Nanobody edits at the BTB domain of human BTB/POZ domain-containing protein 18

The starting design is a nanobody modelled against the BTB domain of human BTB/POZ domain-containing protein 18. All structures and outcomes here come from computation, not from experiment.

Target sequence: CDVLLQAEGEAVPAHCCILSACSPFFTERLERERPAQGGKVVLELGGLKISTLRKLVDFLYTSEMEVSQ

Starting nanobody: QVQLVETGGGLVQAGGSLRLSCATSGFTEDYDYDGWYRQAPGKERELVASIILGGFLEYADSVKGRFTISRDNAKNTISLEMNSLKPDDTAVYYCNIMALDPGARENWGQGTQVTVSS

The predicted pose of the binder on its target:
Amino acid sequence: CDVLLQAEGEAVPAHCCILSACSPFFTERLERERPAQGGKVVLELGGLKISTLRKLVDFLYTSEMEVSQ
Amino acid sequence: QVQLVETGGGLVQAGGSLRLSCATSGFTEDYDYDGWYRQAPGKERELVASIILGGFLEYADSVKGRFTISRDNAKNTISLEMNSLKPDDTAVYYCNIMALDPGARENWGQGTQVTVSS
């Protein structure tokens, strides 16, 4: 995993390629927050509950794995 | 200044339908979270439905299958279509929007009363 998504002081690991494929929001935010030296990107998703963030990540990964249309 | 105006509340008999609308204005950025909440007398405000990043829908278990949240970008409105209403749905309904940037703040409207009679 090359991204840490944070909400309410907790982190959910993820992959840039999955997030960017699912939403322009992530495409823009990952480019904006990319460290100059490489390494993991840390995205703080202010206002979001950690339980919602976990469900969102599950949704994004499930949707990407079902791309066979 | 961010402003949210809820409309569409009223008195309806059980089994009836209402459509709530939330007009949004004053935003200089895209918002990433759209939500409807409700608060009944003596209870905490609770989530009813939300749209996250324009695609992930979350509903409270008590309203699944009966309520539908949607957003109309052309009109800058967020709607809640409520069908098969029950007396337990009686509450003040509030819309909420926010960006998911660091330091983002919730934005709340004044609320609209929904009363469902038996």
């Amino acid at each position: 995993c090359d991204v840490l998504l944070q909400a309410e002081g907790e982190a959910v690991p993820a992959h840039c390629c999955i997030l960017s494929a699912c939403s322009p929001f992530f495409t823009e935010r990952l480019e904006r927050e990319r460290p100059a030296q490489g390494g993991k990107v840390v995205l703080e998703l202010g206002g979001l509950k950690i339980s919602t963030l976990r469900k969102l990540v599950d949704f994004l990964y499930t949707s990407e794995m079902e791309v066979s249309q | 200044q961010v402003q949210l105006v809820e409309t569409g509340g009223g008195l309806v008999q059980a089994g009836g339908s209402l459509r709530l609308s939330c007009a949004t204005s004053g935003f200089t950025e895209d918002y990433d979270y759209d939500g409807w909440y409700r608060q009944a007398p003596g209870k905490e405000r609770e989530l009813v439905a939300s749209i996250i990043l324009g695609g992930f829908l979350e509903y409270a278990d008590s309203v699944k299958g009966r309520f539908t949240i949607s957003r109309d970008n052309a009109k800058n409105t967020i709607s809640l279509e409520m069908n098969s209403l029950k007396p337990d749905d009686t509450a003040v309904y509030y819309c909420n929007i926010m960006a998911l940037d660091p330091g983002a703040r919730e934005n709340w409207g004044q609320g609209t009363q929904v009363t469902v009679s038996s």

Residues are numbered sequentially along each chain, not by an antibody scheme. The binder's CDR2 lies against target helices bearing Phe25, Phe26, Thr52, Lys55, Leu56 and Phe59. CDR1 also reaches Phe25, while CDR3 spans the target from Arg29 and Arg32 to the stretch between Glu44 and Leu48.

Each variant is compared with the parent, the best design so far. Edited residues are always the binder's, and the partners they touch are the target's.

What do Y33E and L100A do together? Tyr33 in CDR1 grazes target Leu48. Leu100 in CDR3 rests on Phe25 and Leu48, and its backbone hydrogen-bonds to Arg29.

Result: Predicted binding is greatly reduced, and the binder cannot be placed reliably. Losing hydrophobic bulk and adding charge near Leu48 could both contribute.

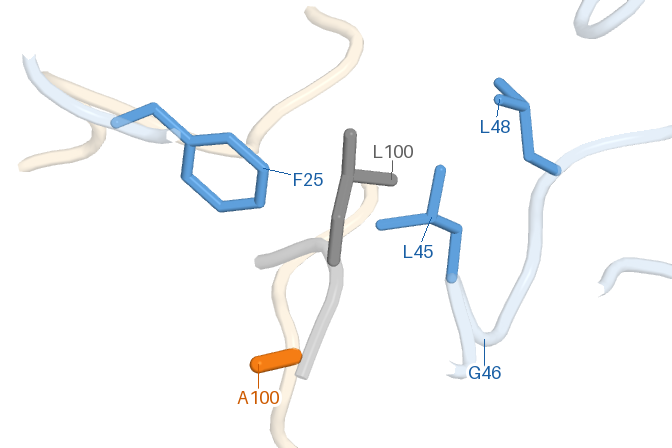
L100A overlaid on the parent's pose near target Phe25 and Leu48, with the old side chain gray, the new one orange and target residues blue. In every panel, a dashed line is a polar contact in that particular model; the description keeps to bonds found in a majority of the models.

How does CDR2 respond to L53W with F56V? Leu53 sits against target Phe25 and Phe26, and Phe56 covers Lys55, Leu56 and Phe59.

Result: The pair is predicted to destabilize the complex severely, leaving no dependable model. Tryptophan may crowd the helices or valine may cover too little; the effects cannot be separated.

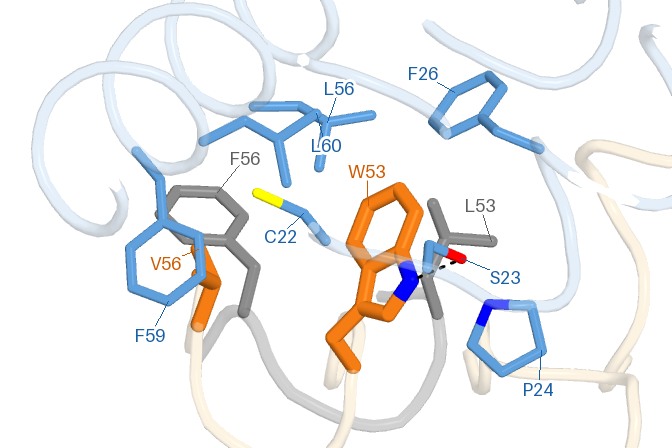
L53W and F56V near target Phe26, Leu56 and Phe59.

What follows from D32G in CDR1? Asp32 leans on target Phe25.

Result: Predicted binding is essentially unchanged, and the parent stays. Glycine makes no lasting contact, suggesting that a short acid beside this aromatic ring adds little.

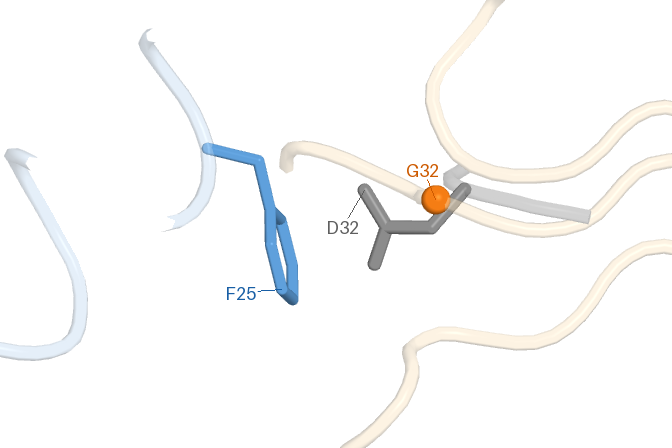
D32G beside target Phe25.

What about D32E with M98R? Asp32 touches target Phe25, and Met98 in CDR3 lies against Gly47.

Result: Predicted binding is greatly improved, and this variant becomes the parent. Glu32 keeps the Phe25 contact and forms a salt bridge with Arg29. Arg98 stays against Gly47 and hydrogen-bonds to the backbone of Gly46 and Gly47. Glutamate's extra reach and arginine's fit to an exposed loop backbone may both help, but their shares are unknown. In this parent, binder Leu100 also bonds backbone to backbone with target Gly46.

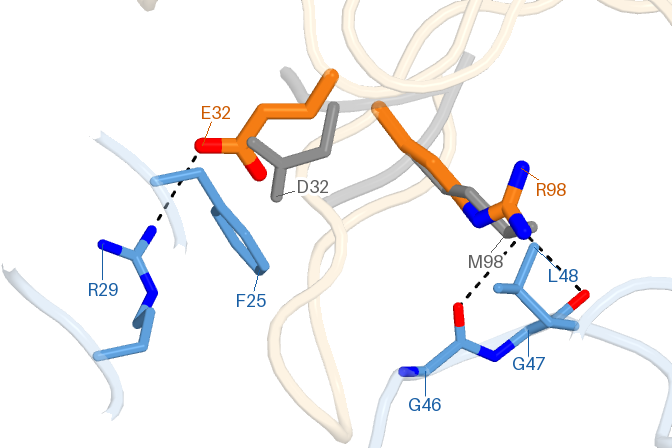
D32E and M98R with target Phe25, Arg29, Gly46 and Gly47.

How do Y33I and F56Y fare? Tyr33 now rests on target Leu48, and Phe56 on Lys55, Leu56 and Phe59.

Result: They are predicted to destabilize the complex. Ile33 touches Gly47 and Leu48, Tyr56 keeps the same partners, and Leu100 gains a backbone bond to Gly47. However, binder Glu32 and Glu58 lose their salt bridges to Arg29 and Lys55, and Arg98 no longer rests against Gly47. Either edit may have shifted the binder.

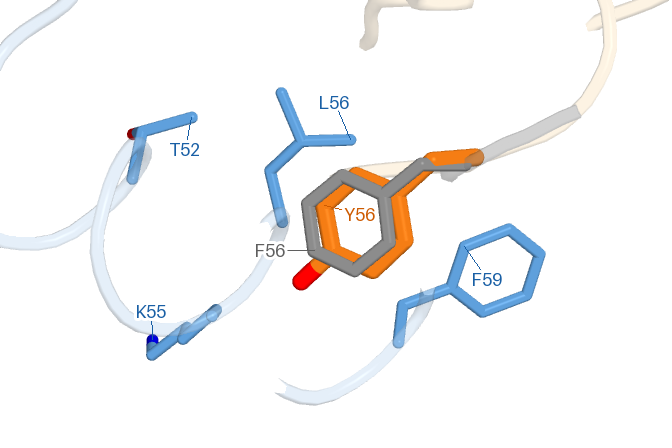
F56Y among target Thr52, Lys55, Leu56 and Phe59.

What is the effect of I52W in CDR2? Ile52 meets target Leu56.

Result: Predicted binding is sharply reduced, with no credible placement. The large indole probably overfills a space suited to an aliphatic side chain.

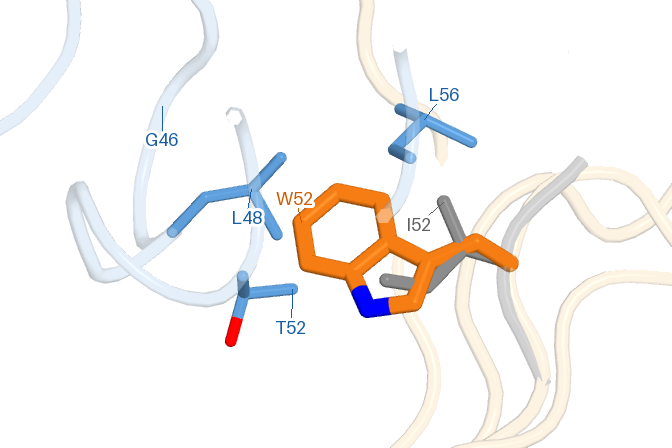
I52W overlaid on the parent's pose near target Leu48, Thr52 and Leu56.

What does F56P do? The Phe56 ring spans target Lys55, Leu56 and Phe59.

Result: The edit is predicted to destabilize the complex strongly, and its arrangement becomes uncertain. Proline removes the broad aromatic face and may also distort CDR2.

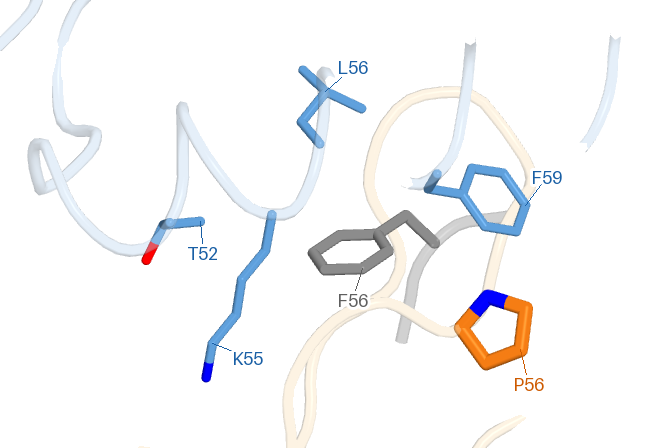
F56P near target Lys55, Leu56 and Phe59.

How does F56Y behave alongside L100Y? Phe56 lies along the target's Lys55 helix, while Leu100 touches Phe25 and Leu48 and bonds to Gly46.

Result: No reliable complex emerges, and predicted binding is much reduced. Tyr56 still allowed a defined pose earlier, which casts suspicion on the bulky, polar Tyr100 without isolating it.

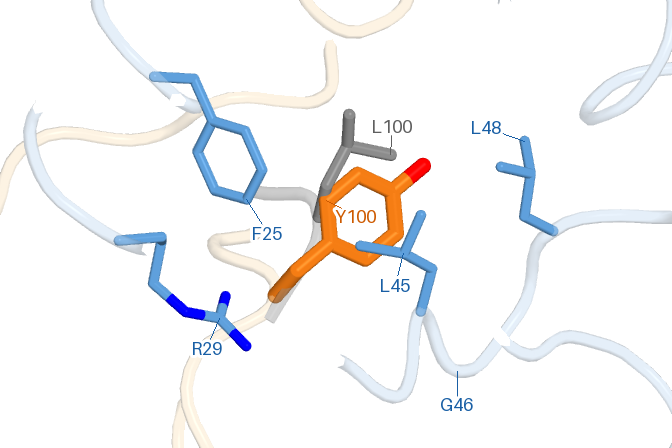
L100Y among target Phe25, Arg29, Gly46 and Leu48.

What happens with R98Y and L100R? Arg98 bonds to the backbone of target Gly46 and Gly47, and Leu100 nestles against Phe25 and Leu48.

Result: Predicted binding is heavily reduced, with no trustworthy pose. Tyrosine may not reproduce arginine's bonds, and Arg100 would put positive charge on a hydrophobic patch near target Arg29. Either could be responsible.

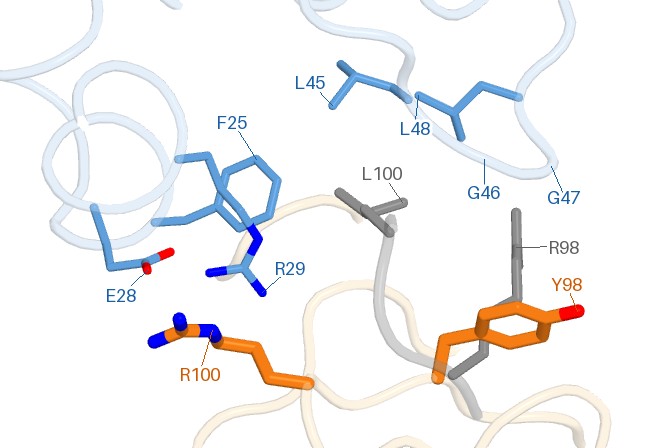
R98Y and L100R overlaid on the parent's pose near target Phe25, Arg29, Gly47 and Leu48.

What comes of R98G? Arg98 lies along target Gly47, bonding to its backbone and that of Gly46.

Result: This is predicted to destabilize the complex. Gly98 holds no lasting contact, and Leu100 loses its Gly46 bond. Binder Arg105 picks up the Gly47 backbone, apparently an incomplete substitute.

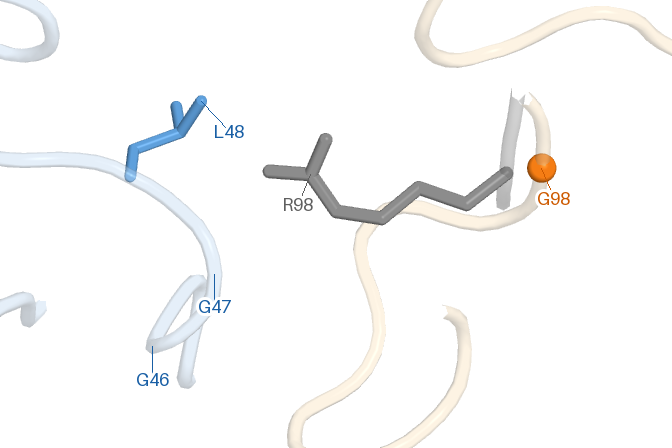
R98G beside target Gly46, Gly47 and Leu48.

How does L100F compare? Leu100 contacts target Phe25 and Leu48, with a backbone bond to Gly46.

Result: Predicted binding is reduced. Phe100 keeps those contacts and adds Leu45, while Leu53 reaches Leu56 and Arg98 presses against Gly46. Yet Arg98 loses its bond to Gly47, so the larger ring may disturb the fit along the target loop.

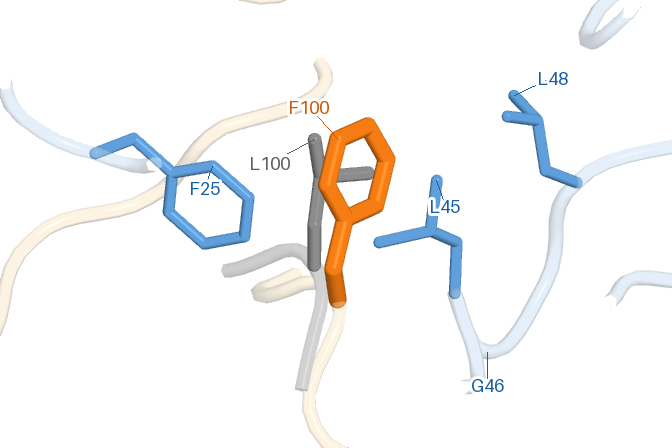
L100F among target Phe25, Leu45, Gly46 and Leu48.

What does P102S do in CDR3? Pro102 rests against Glu44, on a target strand.

Result: Predicted binding is about the same, so the parent is kept. Ser102 only brushes Gly47 and Leu100 loses its Gly46 bond, but binder Asp101 settles against Phe25 and Arg29, perhaps compensating.

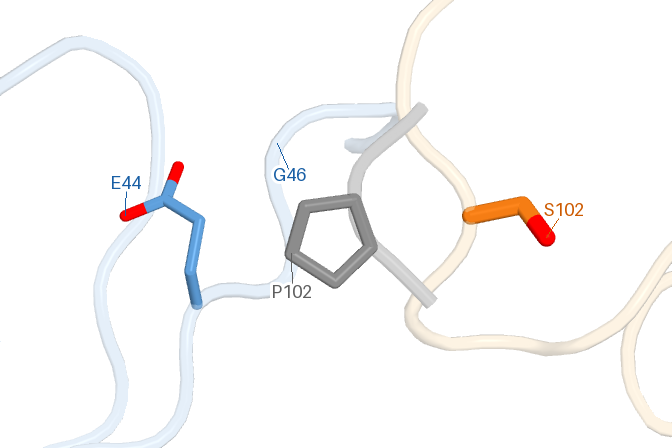
P102S near target Glu44 and Gly46.

What about R98L? Arg98 touches target Gly47 and hydrogen-bonds to the loop backbone there.

Result: It is predicted to destabilize the complex greatly, leaving the pose unresolved. Leucine's side chain cannot make those bonds, but neither can methionine's or glycine's, and both gave defined poses. Its branched shape may be an added problem.

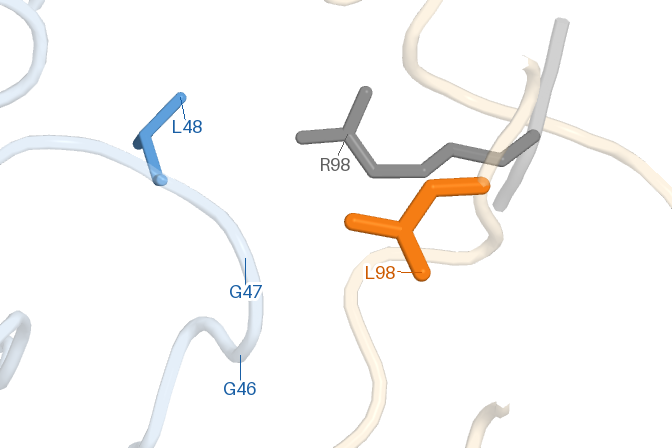
R98L beside target Gly46, Gly47 and Leu48.

What follows from P102I? Pro102 meets target Glu44.

Result: Predicted binding is reduced. Ile102 finds no stable partner, and the Leu100 bond to Gly46 disappears. Serine lost that bond without a net cost, so the difference may lie in isoleucine's bulk or the lack of compensating contacts.

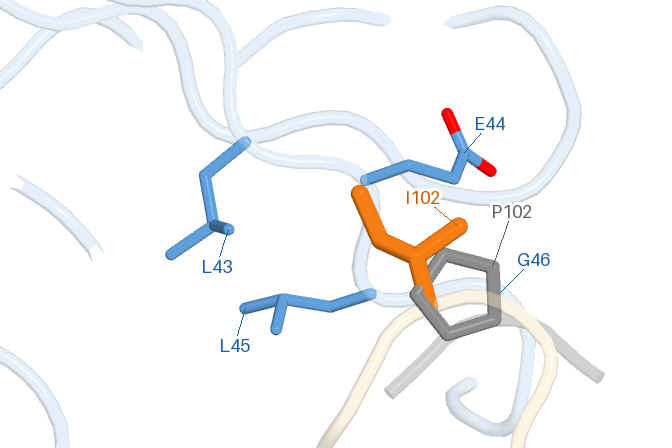
P102I near target Leu43, Glu44, Leu45 and Gly46.

How does G55L in CDR2 fare? Gly55 just skims target Phe59.

Result: The edit is predicted to stabilize the complex and joins the parent. Leu55 lightly touches Cys22, Ser23, Phe59 and Leu60, plausibly extending coverage of a mostly hydrophobic surface.

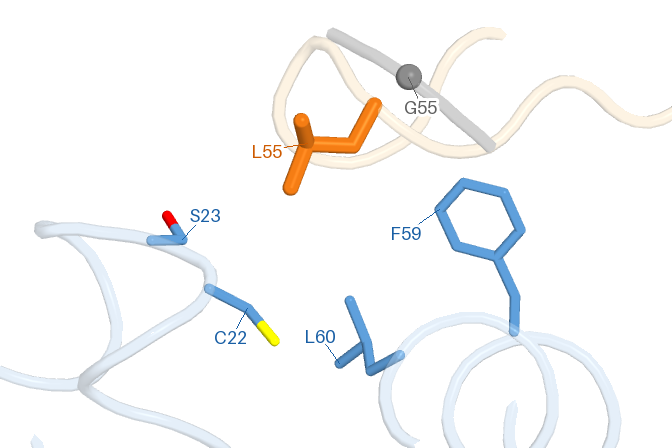
G55L near target Cys22, Ser23, Phe59 and Leu60.

What is the effect of D34H in CDR1? Asp34 has no persistent contact with the target.

Result: Predicted binding is improved, and the edit is carried forward. His34 has no persistent target contact either, so the contacts do not explain the gain.

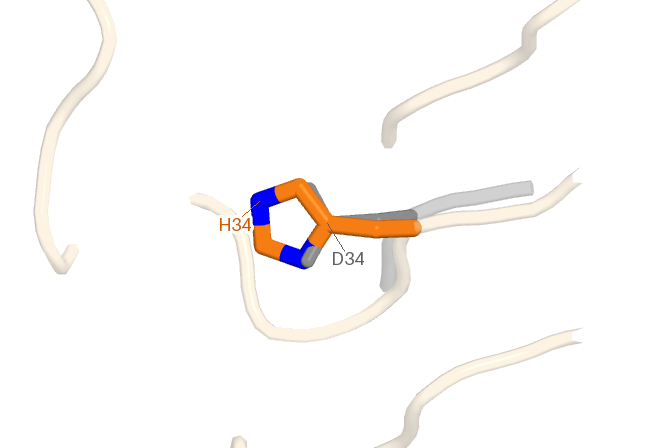
D34H, with no target residue close enough to be drawn.

What does L100G do? Leu100 lies against target Phe25 and Leu48 and bonds to Gly46.

Result: Predicted binding is drastically reduced, and no convincing complex forms in the model. Glycine likely leaves the hydrophobic patch uncovered and loosens CDR3.

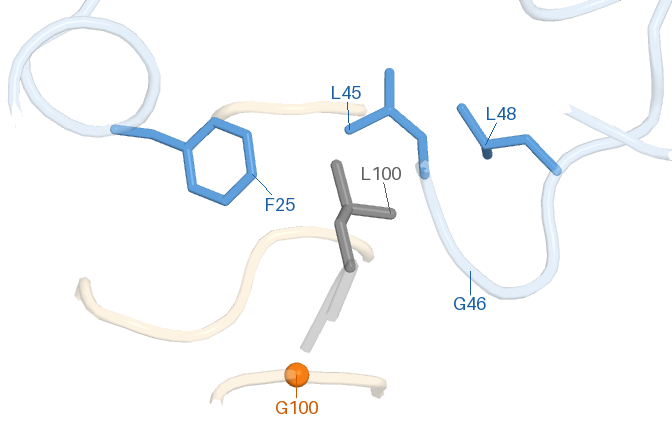
L100G overlaid on the parent's pose near target Phe25, Gly46 and Leu48.

How does E32W compare? Glu32 touches target Phe25 and forms a salt bridge with Arg29.

Result: It is predicted to destabilize the complex substantially. Trp32 contacts Phe25, Leu45 and Leu48 but cannot form the salt bridge. Leu100 loses Leu48 and its Gly46 bond, and Glu58 loses its bridge to Lys55. The indole seems to compete with Leu100 for the same patch.

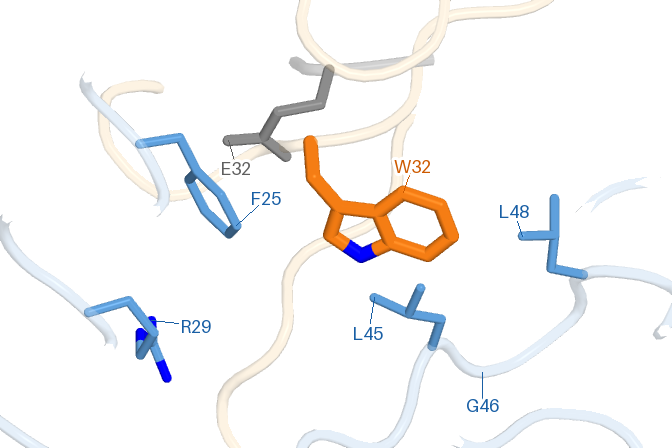
E32W among target Phe25, Arg29, Leu45 and Leu48.

The best design overall carries D32E, D34H, G55L and M98R. Its interface is modelled with confidence, and its predicted binding is greatly improved over the start.

Final nanobody: QVQLVETGGGLVQAGGSLRLSCATSGFTEDYEYHGWYRQAPGKERELVASIILGLFLEYADSVKGRFTISRDNAKNTISLEMNSLKPDDTAVYYCNIRALDPGARENWGQGTQVTVSS

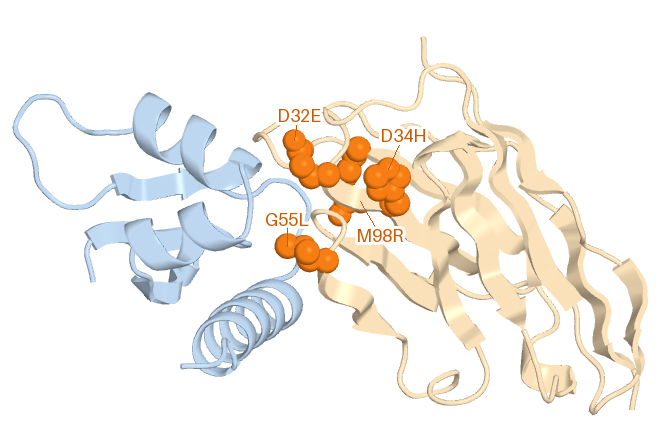
The final complex, with the target pale blue, the binder pale orange and the side chains that differ from the start as orange spheres.

The predictions favor closely fitted hydrophobic side chains on this target. Binder Leu100 suits target Phe25 and Leu48, where glycine and phenylalanine both do worse. In CDR2, they favor Ile52 against Leu56, Phe56 across the Lys55 helix and Leu55 near Phe59. Leu53 and Tyr33 are retained, though neither is tested alone.

Around that core, the favored design offers acids to the target's basic residues: Glu32 to Arg29, Asp101 to Arg29 and Arg32, and Glu58 to Lys55. Binder Arg98 supplies a long hydrogen-bond donor for the Gly47 backbone. Position 102 accepts proline or serine, and His34 is favored for unexplained reasons.

The predictions argue against tryptophan at binder positions 32 and 52, proline at 56, glycine or leucine at 98 and isoleucine at 102. They favor added hydrophobic contact only where it leaves neighboring hydrogen bonds and salt bridges in place.